The target is a DUF3263 domain-containing protein from Rhodococcus: MNERHARDLIDFAARWAPFGGADDEEIWVSFGLRAGEYRRRLRLILDLPNPALLDSAMRERLRICSRRLNAAPRPLVGL

The starting binder is an antibody Fv: VH: QVQLVQSGAEVKKPGASVKVSCKAFGYTFTSYFIHWVRQAPGQGLEWVGWIRASNGLTNYAQKFQGRVTMTRDTSISTAYMELSRLRSDDTAVYYCARFPVSDDEGDIWGQGTMVTVSS VL: DIQMTQSPSSVSASVGDRVTIACRASESIYSSLNWYQQRPGKAPQLLIYAASNLDSGVPSRFSGSGSGTDFTLTINSLQPEDFATYYCQQEDPKNFTFGGGTKLEIK

This is the structural model for those sequences.
């Protein structure tokens, strides 16, 4: 994964974490990624050993986002 | 059923404008983007731009900047593309499409609108 | 802007053949590449997303591979209904880009 791309994903996730995470439209307009691929890439970053490019504040925001990354997708409509 | 239904074929003179409509059925219109893609006869696909249905934010291909305007009316779930100062090389089928933003969704395309620009 | 180069521009093949179509991006798009099929007189239809994921209802004879800059669509046992033009496409919100297309003709 490109280091610049990884930083952009982290910054975006941290920005949206206080709001419960970005919705799928926001993810797409920012990265051109479908939501599942975005979440997969964040999980890969979160599974990295404590790299020098992640500061404490950013790590904490990623931990908040990771709770959503581990949730199974829920159908919005069951009708 | 989920579908996009476009307005009918148009014949225009050079210098005129055309406005194509795209009405959405069977899904929450404001949760997605509508893209416009054109195809000249015998040619490949060319992206024109997108509109975000929820807020009207647009992004146009550089080639069309200054000549294209995309709008929508959320009350009737309809997107519009207007192309001005038409030239003969604007002759094409114009498609609207909803591309997925989530996993396990498919793309939805309109049936296409033929726009013919001729003297 | 990212340029998408498809090759070949056309190919003739027989039913049962294995056909491979290539797509190259001018810079890395990671796995953000889709493949579309367009049958004559029809709108395009999504075939593969994120380089290798088959869209719902797509026959398993279709497969996609690649990441970064080089991508491949493969049809393993060509059927008469596969006569169509195939496009690669990268998803960039600032500039969607389609490849030039590959016309597949069945002998």
């Amino acid at each position: 994964m490109n280091e610049r791309h990884a930083r952009d994903l982290i910054d975006f996730a941290a920005r949206w974490a206080p709001f419960g995470g970005a919705d799928d439209e926001e993810i797409w307009v920012s990265f051109g990624l479908r939501a599942g691929e975005y979440r997969r890439r964040l999980r890969l970053i979160l599974d990295l050993p404590n790299p020098a490019l992640l500061d404490s504040a950013m790590r904490e925001r990623l931990r908040i986002c990771s709770r959503r990354l581990n949730a199974a997708p829920r159908p919005l409509v069951g009708l | 059923q989920v579908q996009l239904v476009q307005s009918g074929a148009e014949v225009k003179k050079p210098g005129a404008s055309v406005k194509v409509s795209c009405k959405a059925f069977g899904y929450t219109f404001t949760s997605y983007f509508i893209h416009w893609v054109r195809q000249a006869p015998g040619q490949g696909l060319e992206w024109v731009g997108w509109i975000r249905a929820s807020n009207g934010l647009t992004n146009y291909a550089q080639k069309f900047q200054g000549r294209v305007t995309m709008t929508r009316d959320t009350s009737i779930s309809t997107a519009y593309m207007e192309l001005s100062r038409l030239r003969s090389d604007d002759t094409a089928v114009y498609y609207c499409a909803r591309f997925p933003v989530s996993d396990d969704e498919g793309d939805i395309w309109g049936q296409g609108t033929m726009v013919t620009v001729s003297s | 802007d990212i340029q998408m180069t498809q090759s070949p521009s056309s190919v003739s093949a027989s039913v049962g053949d294995r056909v491979t179509i290539a797509c190259r991006a001018s810079e890395s798009i990671y796995s953000s590449l889709n493949w579309y099929q367009q049958r004559p007189g029809k709108a395009p239809q999504l075939l593969i997303y994120a380089a290798s994921n088959l869209d719902s209802g797509v026959p398993s004879r279709f497969s996609g591979s690649g990441s970064g800059t080089d991508f491949t669509l493969t049809i393993n046992s060509l059927q008469p209904e596969d006569f169509a033009t195939y496009y690669c496409q990268q998803e960039d919100p600032k500039n969607f880009t389609f490849g030039g297309g590959t016309k597949l003709e069945i002998k």

The site includes a helical stretch of the target where acidic D24, E25 and E26 sit beside hydrophobic W28 and V29, followed by a loop from G32 to R34. VH covers the helix and reaches R34 with CDR-H3, while VL meets W28, V29, the loop, and N2 and H5 near the target's N terminus.

Binder residues are marked VH or VL, and unmarked residues belong to the target. Numbering runs sequentially along each chain and follows no antibody scheme. All structures and binding effects here are computed, and only experiments could confirm them.

## Step 1: VH 33 and 52

VH takes F to R at position 33 in CDR-H1 and R to L at position 52 in CDR-H2. The phenylalanine rests against E25, W28 and V29, and the arginine forms salt bridges with E25 and E26.

The pair is predicted to impair binding, so the starting design remains the running best. The variant has no reliable modelled placement. Putting a charge beside a hydrophobic patch and removing one from an acidic patch could both contribute.

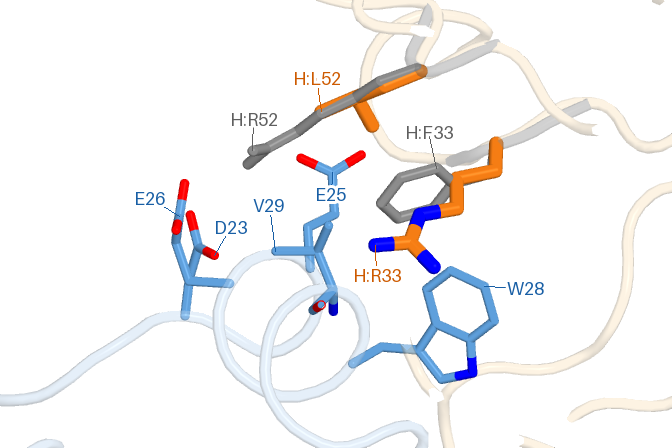
VH F to R at position 33 and R to L at position 52 are overlaid on the earlier pose, with old side chains gray, new ones orange, and target residues including E25, E26, W28 and V29 blue. These views use one predicted model apiece and draw its polar contacts as dashes; the text goes by what most predictions agree on, which may be fewer bonds.

## Step 2: VH 102 and VL 93

The mutations are S to N at position 102 of VH and P to S at position 93 of VL. The CDR-H3 serine grazes D24 and R34, while the CDR-L3 proline lies against W28, V29 and G32.

Predicted binding is essentially unchanged, and neither mutation is kept. VH N102 makes a backbone hydrogen bond to R34, but VL S93 only brushes F31 and G32. Among other shifts, VH R52 and VH L57 gain contact with V29 while VH W50 loses W28, so gains and losses may cancel.

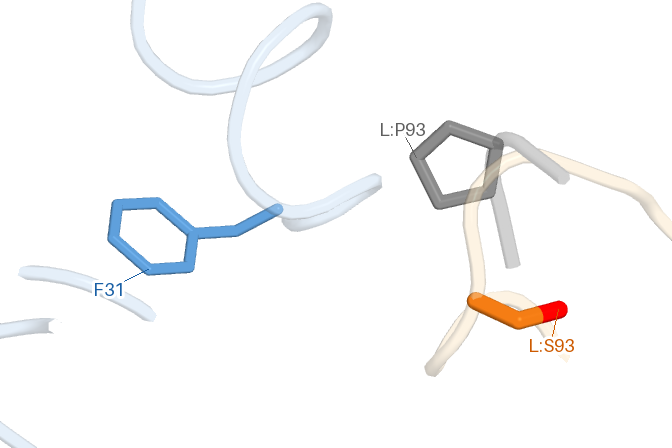
VL P to S at position 93 appears beside F31, with the old binder overlaid on the new pose.

## Step 3: VH 100 and 103

In CDR-H3, VH receives P to D at position 100 and D to Y at position 103. The proline sits against R34, and the aspartate lightly contacts R34, G36 and E37.

Together they are predicted to impair binding and are dropped. No dependable pose emerges. An aspartate near R34 looks attractive, but the proline's rigidity may matter more to this loop, or the tyrosine may be too bulky.

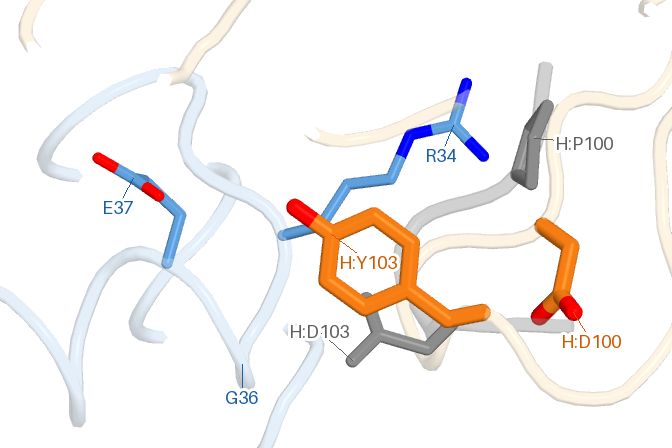
VH P to D at position 100 and D to Y at position 103 are shown with R34, G36 and E37.

## Step 4: VH 102 and VL 93

This step pairs S to Y at position 102 of VH with P to T at position 93 of VL. The serine skims D24 and R34, and the proline covers W28, V29 and G32.

The combination is predicted to impair binding, leaving the running best as it is. Its contacts are uncertain. Since asparagine and serine are tolerated together at these positions, the larger ring or the branched threonine may be harder to accommodate.

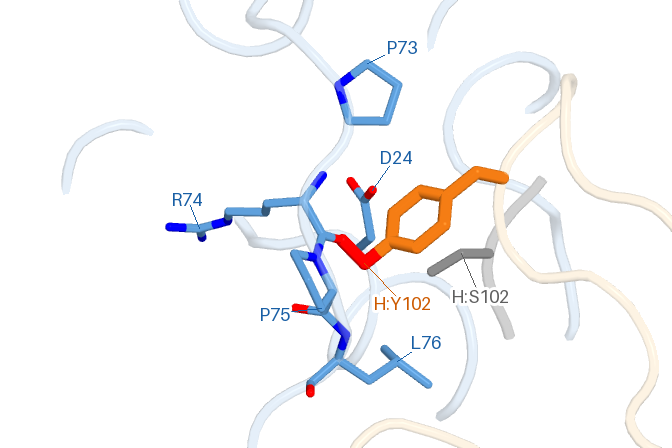
VH S to Y at position 102 is drawn with D24 and the target stretch from P73 to L76.

## Step 5: VH 33 and 101

Here VH carries F to V at position 33 and V to K at position 101. The phenylalanine contacts E25, W28 and V29. The CDR-H3 valine nestles against D24 and W28, and its backbone hydrogen bonds to that of A35.

These mutations are predicted to impair binding and are set aside. The complex cannot be placed with confidence. Possibly the smaller side chain at VH 33 and the charge at VH 101 leave W28 with too little nonpolar cover.

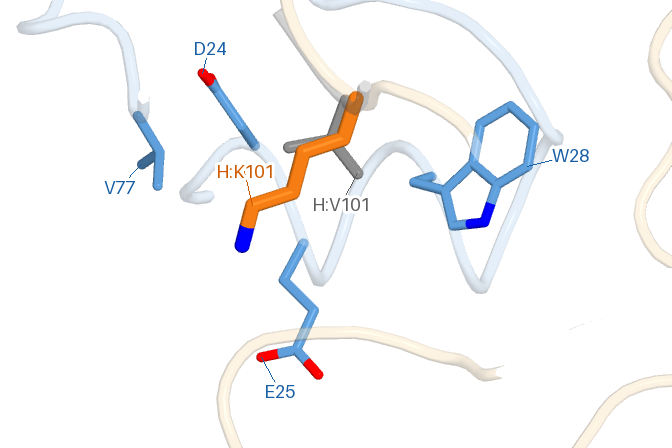
VH V to K at position 101 is shown with D24, E25, W28 and V77.

## Step 6: VH 33 and 35

Both mutations lie in CDR-H1 of VH: F to Y at position 33 and H to I at position 35. Each original ring touches W28, and the phenylalanine also meets E25 and V29.

The prediction is impaired binding, so neither carries forward. Without a trustworthy pose, the cause is open. The added hydroxyl may fit poorly, or isoleucine may be a poor substitute for the flat, polar histidine.

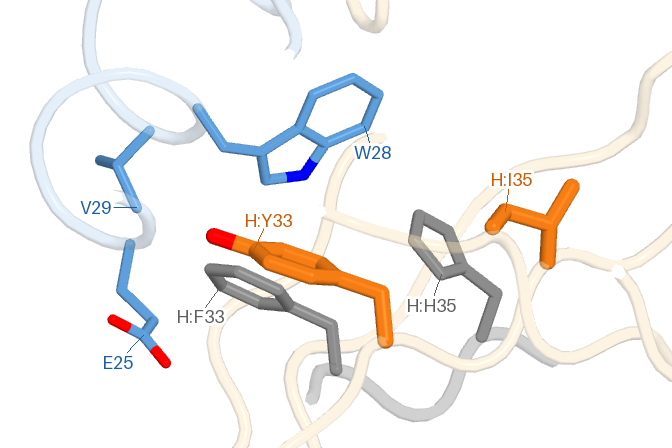
VH F to Y at position 33 and H to I at position 35 appear with E25, W28 and V29.

## Step 7: VH 33 and 102

VH takes F to W at position 33, where the ring lies on E25, W28 and V29, and S to E at position 102, where the serine grazes D24 and R34.

This pair is predicted to impair binding and is discarded. Its placement is unresolved. Tryptophan could crowd the helix, and glutamate could be repelled by D24, but the effects cannot be separated.

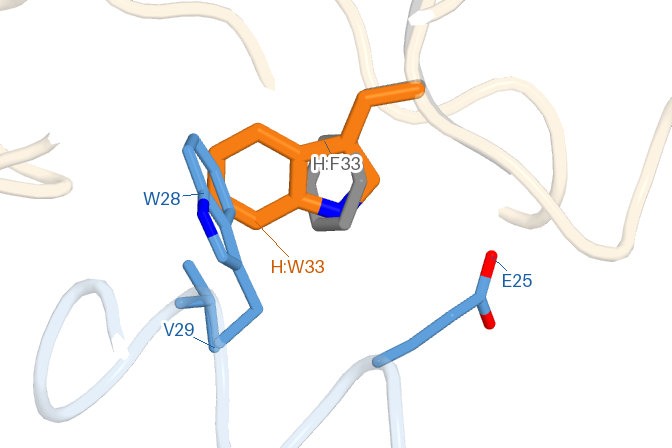
VH F to W at position 33 is overlaid on the earlier pose beside E25, W28 and V29.

## Step 8: VH 106 and VL 30

The mutations are G to E at position 106 of VH and Y to L at position 30 of VL. The CDR-H3 glycine has no consistent target contact, and the CDR-L1 tyrosine leans on N2 and H5.

They are predicted to improve binding greatly, and both enter the running best. VL L30 keeps contact with H5 and adds a backbone hydrogen bond to R41, while VH E106 makes no lasting contact. VH D103 gains a backbone hydrogen bond to R34 as VH Y32 loses its own to E25. The smaller leucine may let CDR-L1 settle closer, and replacing glycine may steady CDR-H3, though neither mutation can be credited alone.

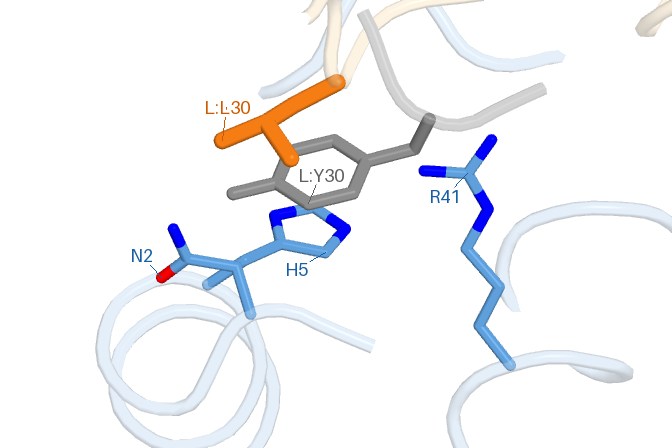
VL Y to L at position 30 is shown with N2, H5 and R41, with the old binder overlaid on the new pose.

## Step 9: VH 52

The only mutation is R to Y at position 52 of VH. The arginine lies along E25 and pairs its charge with E25 and E26.

Tyrosine is predicted to impair binding severely, so arginine stays. No reliable pose results. This step isolates the position, and the likely explanation is that a neutral ring cannot replace the salt bridges.

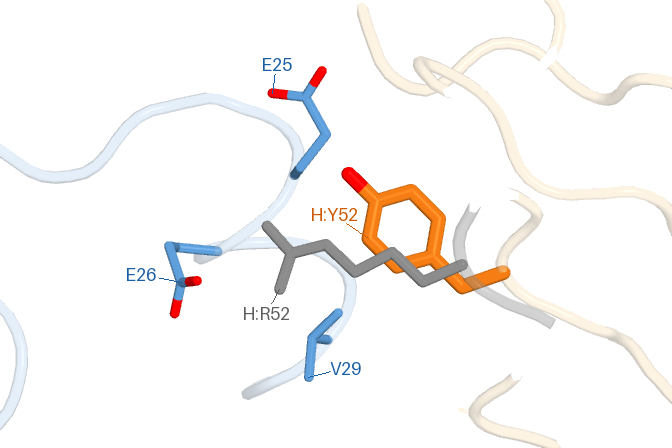
VH R to Y at position 52 appears with E25, E26 and V29.

## Step 10: VH 52 and 54

In CDR-H2, VH receives R to I at position 52 and S to F at position 54. The arginine bridges to E25 and E26, and the serine just reaches E25.

Predicted binding is sharply impaired, and the running best holds. The new contacts are uncertain, but hydrophobic side chains probably suit these carboxylates poorly, in line with the other replacements of VH R52.

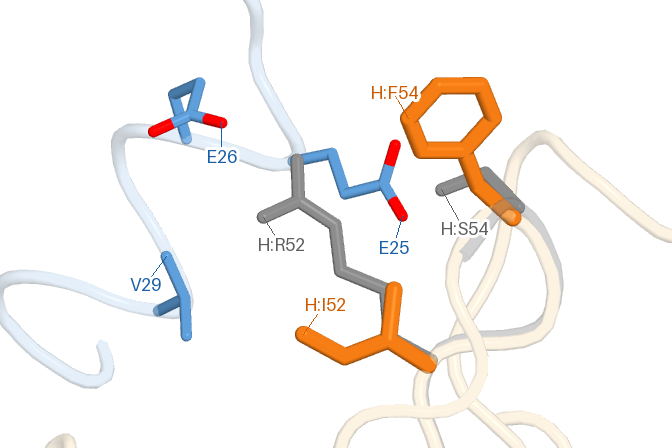
VH R to I at position 52 and S to F at position 54 are overlaid on the earlier pose near E25, E26 and V29.

## Step 11: VH 33

This step makes F to I at position 33 of VH, replacing the ring that contacts E25, W28 and V29.

Binding is predicted to stay about level, and the running best keeps phenylalanine. VH I33 touches the same residues, while VH V101 gains contact with E25 and VH E105 loses a backbone hydrogen bond to R34. An aromatic ring therefore seems dispensable. The earlier losses involving VH 33 may reflect those particular side chains or their partner mutations.

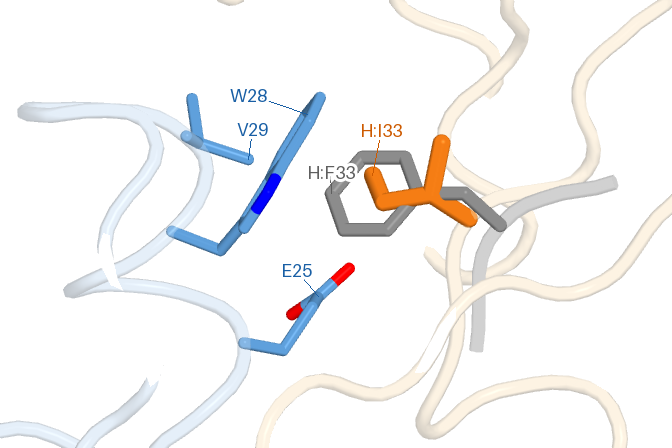
VH F to I at position 33 is drawn with E25, W28 and V29.

## Step 12: VH 103 and VL 31

D to N at position 103 of VH comes with S to D at position 31 of VL. In the running best, the aspartate makes a backbone hydrogen bond to R34 and also bonds to the backbone of G36. The CDR-L1 serine rests on G32.

The pair is predicted to impair binding strongly and is not kept. With no dependable pose, the reason is tentative. Asparagine may accept the G36 hydrogen bond less well, or a carboxylate may be costly to bury against G32.

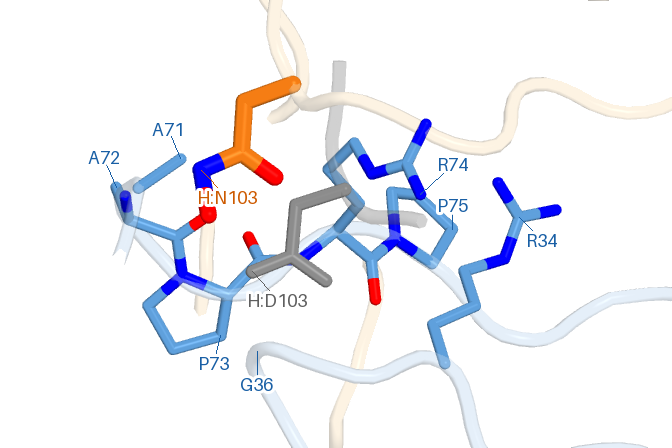
VH D to N at position 103 is shown with R34, G36 and the target stretch from A71 to P75.

## Step 13: VL 96

VL takes F to I at position 96 in CDR-L3, where the phenylalanine lies against W28.

The mutation is predicted to improve binding and joins the running best. VL I96 still touches W28, so the contacts alone do not explain the gain. A smaller aliphatic side chain may fit the indole more comfortably.

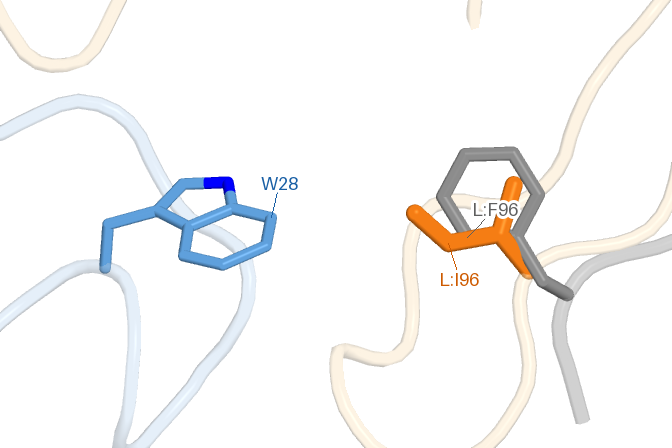
VL F to I at position 96 appears beside W28.

## Step 14: VH 31 and 101

VH carries S to H at position 31 and V to W at position 101. The CDR-H1 serine brushes E25, while the valine contacts D24 and W28 and bonds backbone to backbone with A35.

These changes are predicted to impair binding and are left out. VH H31 has no consistent contact. VH W101 spreads over D24, E25 and W28, and VL S32 gains a hydrogen bond to the G32 backbone, but the bond to A35 disappears. The larger side chain may push the CDR-H3 backbone out of place.

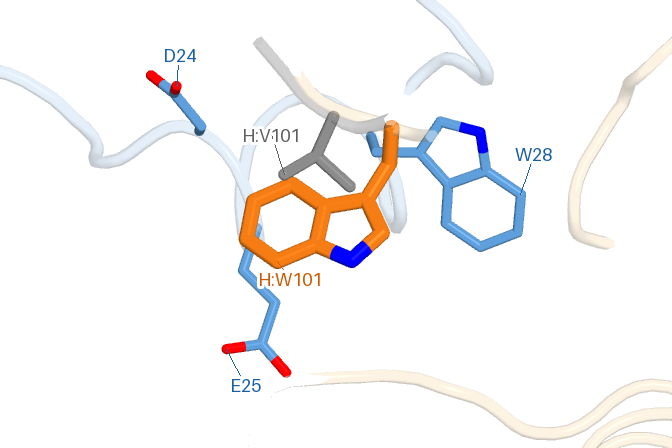
VH V to W at position 101 is shown with D24, E25 and W28.

## Step 15: VH 100 and 102

The VH mutations are P to E at position 100 and S to W at position 102. The proline rests against R34, to which the serine now makes a backbone hydrogen bond.

The prediction is heavily impaired binding, and neither is adopted. The variant's placement is uncertain. As in step 3, an acid in place of proline, a bulky neighbour, or both may distort the loop around R34.

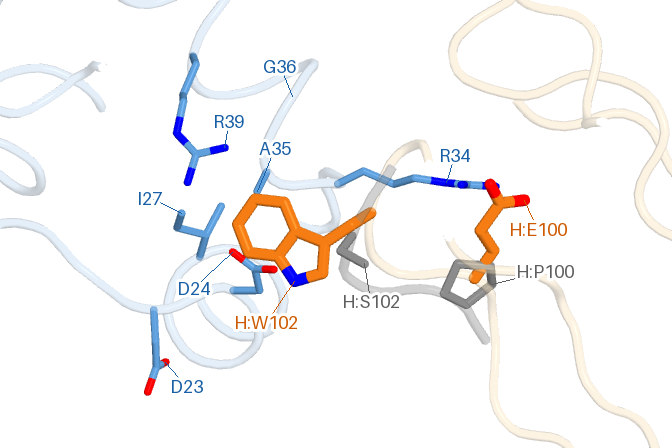
VH P to E at position 100 and S to W at position 102 are overlaid on the earlier pose near D24, I27, R34, A35 and R39.

## The resulting design

The overall best design is: VH: QVQLVQSGAEVKKPGASVKVSCKAFGYTFTSYFIHWVRQAPGQGLEWVGWIRASNGLTNYAQKFQGRVTMTRDTSISTAYMELSRLRSDDTAVYYCARFPVSDDEEDIWGQGTMVTVSS VL: DIQMTQSPSSVSASVGDRVTIACRASESILSSLNWYQQRPGKAPQLLIYAASNLDSGVPSRFSGSGSGTDFTLTINSLQPEDFATYYCQQEDPKNITFGGGTKLEIK

It carries G to E at position 106 of VH, together with Y to L at position 30 and F to I at position 96 of VL. Its predicted binding is far better than that of the start, though the modelled interface is only moderately confident.

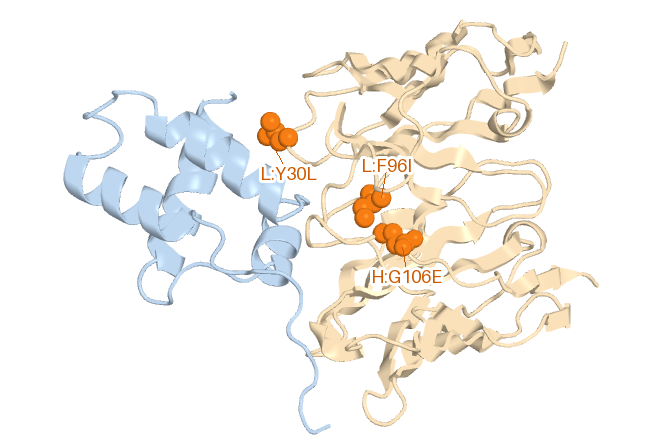
The whole complex shows the target in pale blue and the binder in pale orange, with side chains that differ from the start as orange spheres.

## What the predictions favor

At the helix, the predictions favor a positive charge facing E25 and E26, supplied by VH R52, with VH S54 hydrogen bonding to E25. Around W28 they favor a close, largely nonpolar enclosure of VH F33, VH H35, VH W50, VH V101, VL P93 and VL I96, plus a hydrogen bond from VL E91. Fit seems to count for more than size, since isoleucine matches phenylalanine at VH 33 and surpasses it at VL 96.

Around R34, they favor a CDR-H3 shape that presents backbone. VH P100 rests on R34, VH S102, VH D103 and VH E105 make backbone hydrogen bonds to it, and VH V101 pairs with A35. VL D55 adds a salt bridge to R34, while VL L30 and VL S31 make backbone bonds to R41. VL L30 is best kept together with VH E106.

The clearest thing to avoid is losing the arginine at VH 52. Paired mutations also argue, less directly, against acids at VH 100, large side chains at VH 101 to 103, and combining asparagine at VH 103 with aspartate at VL 31.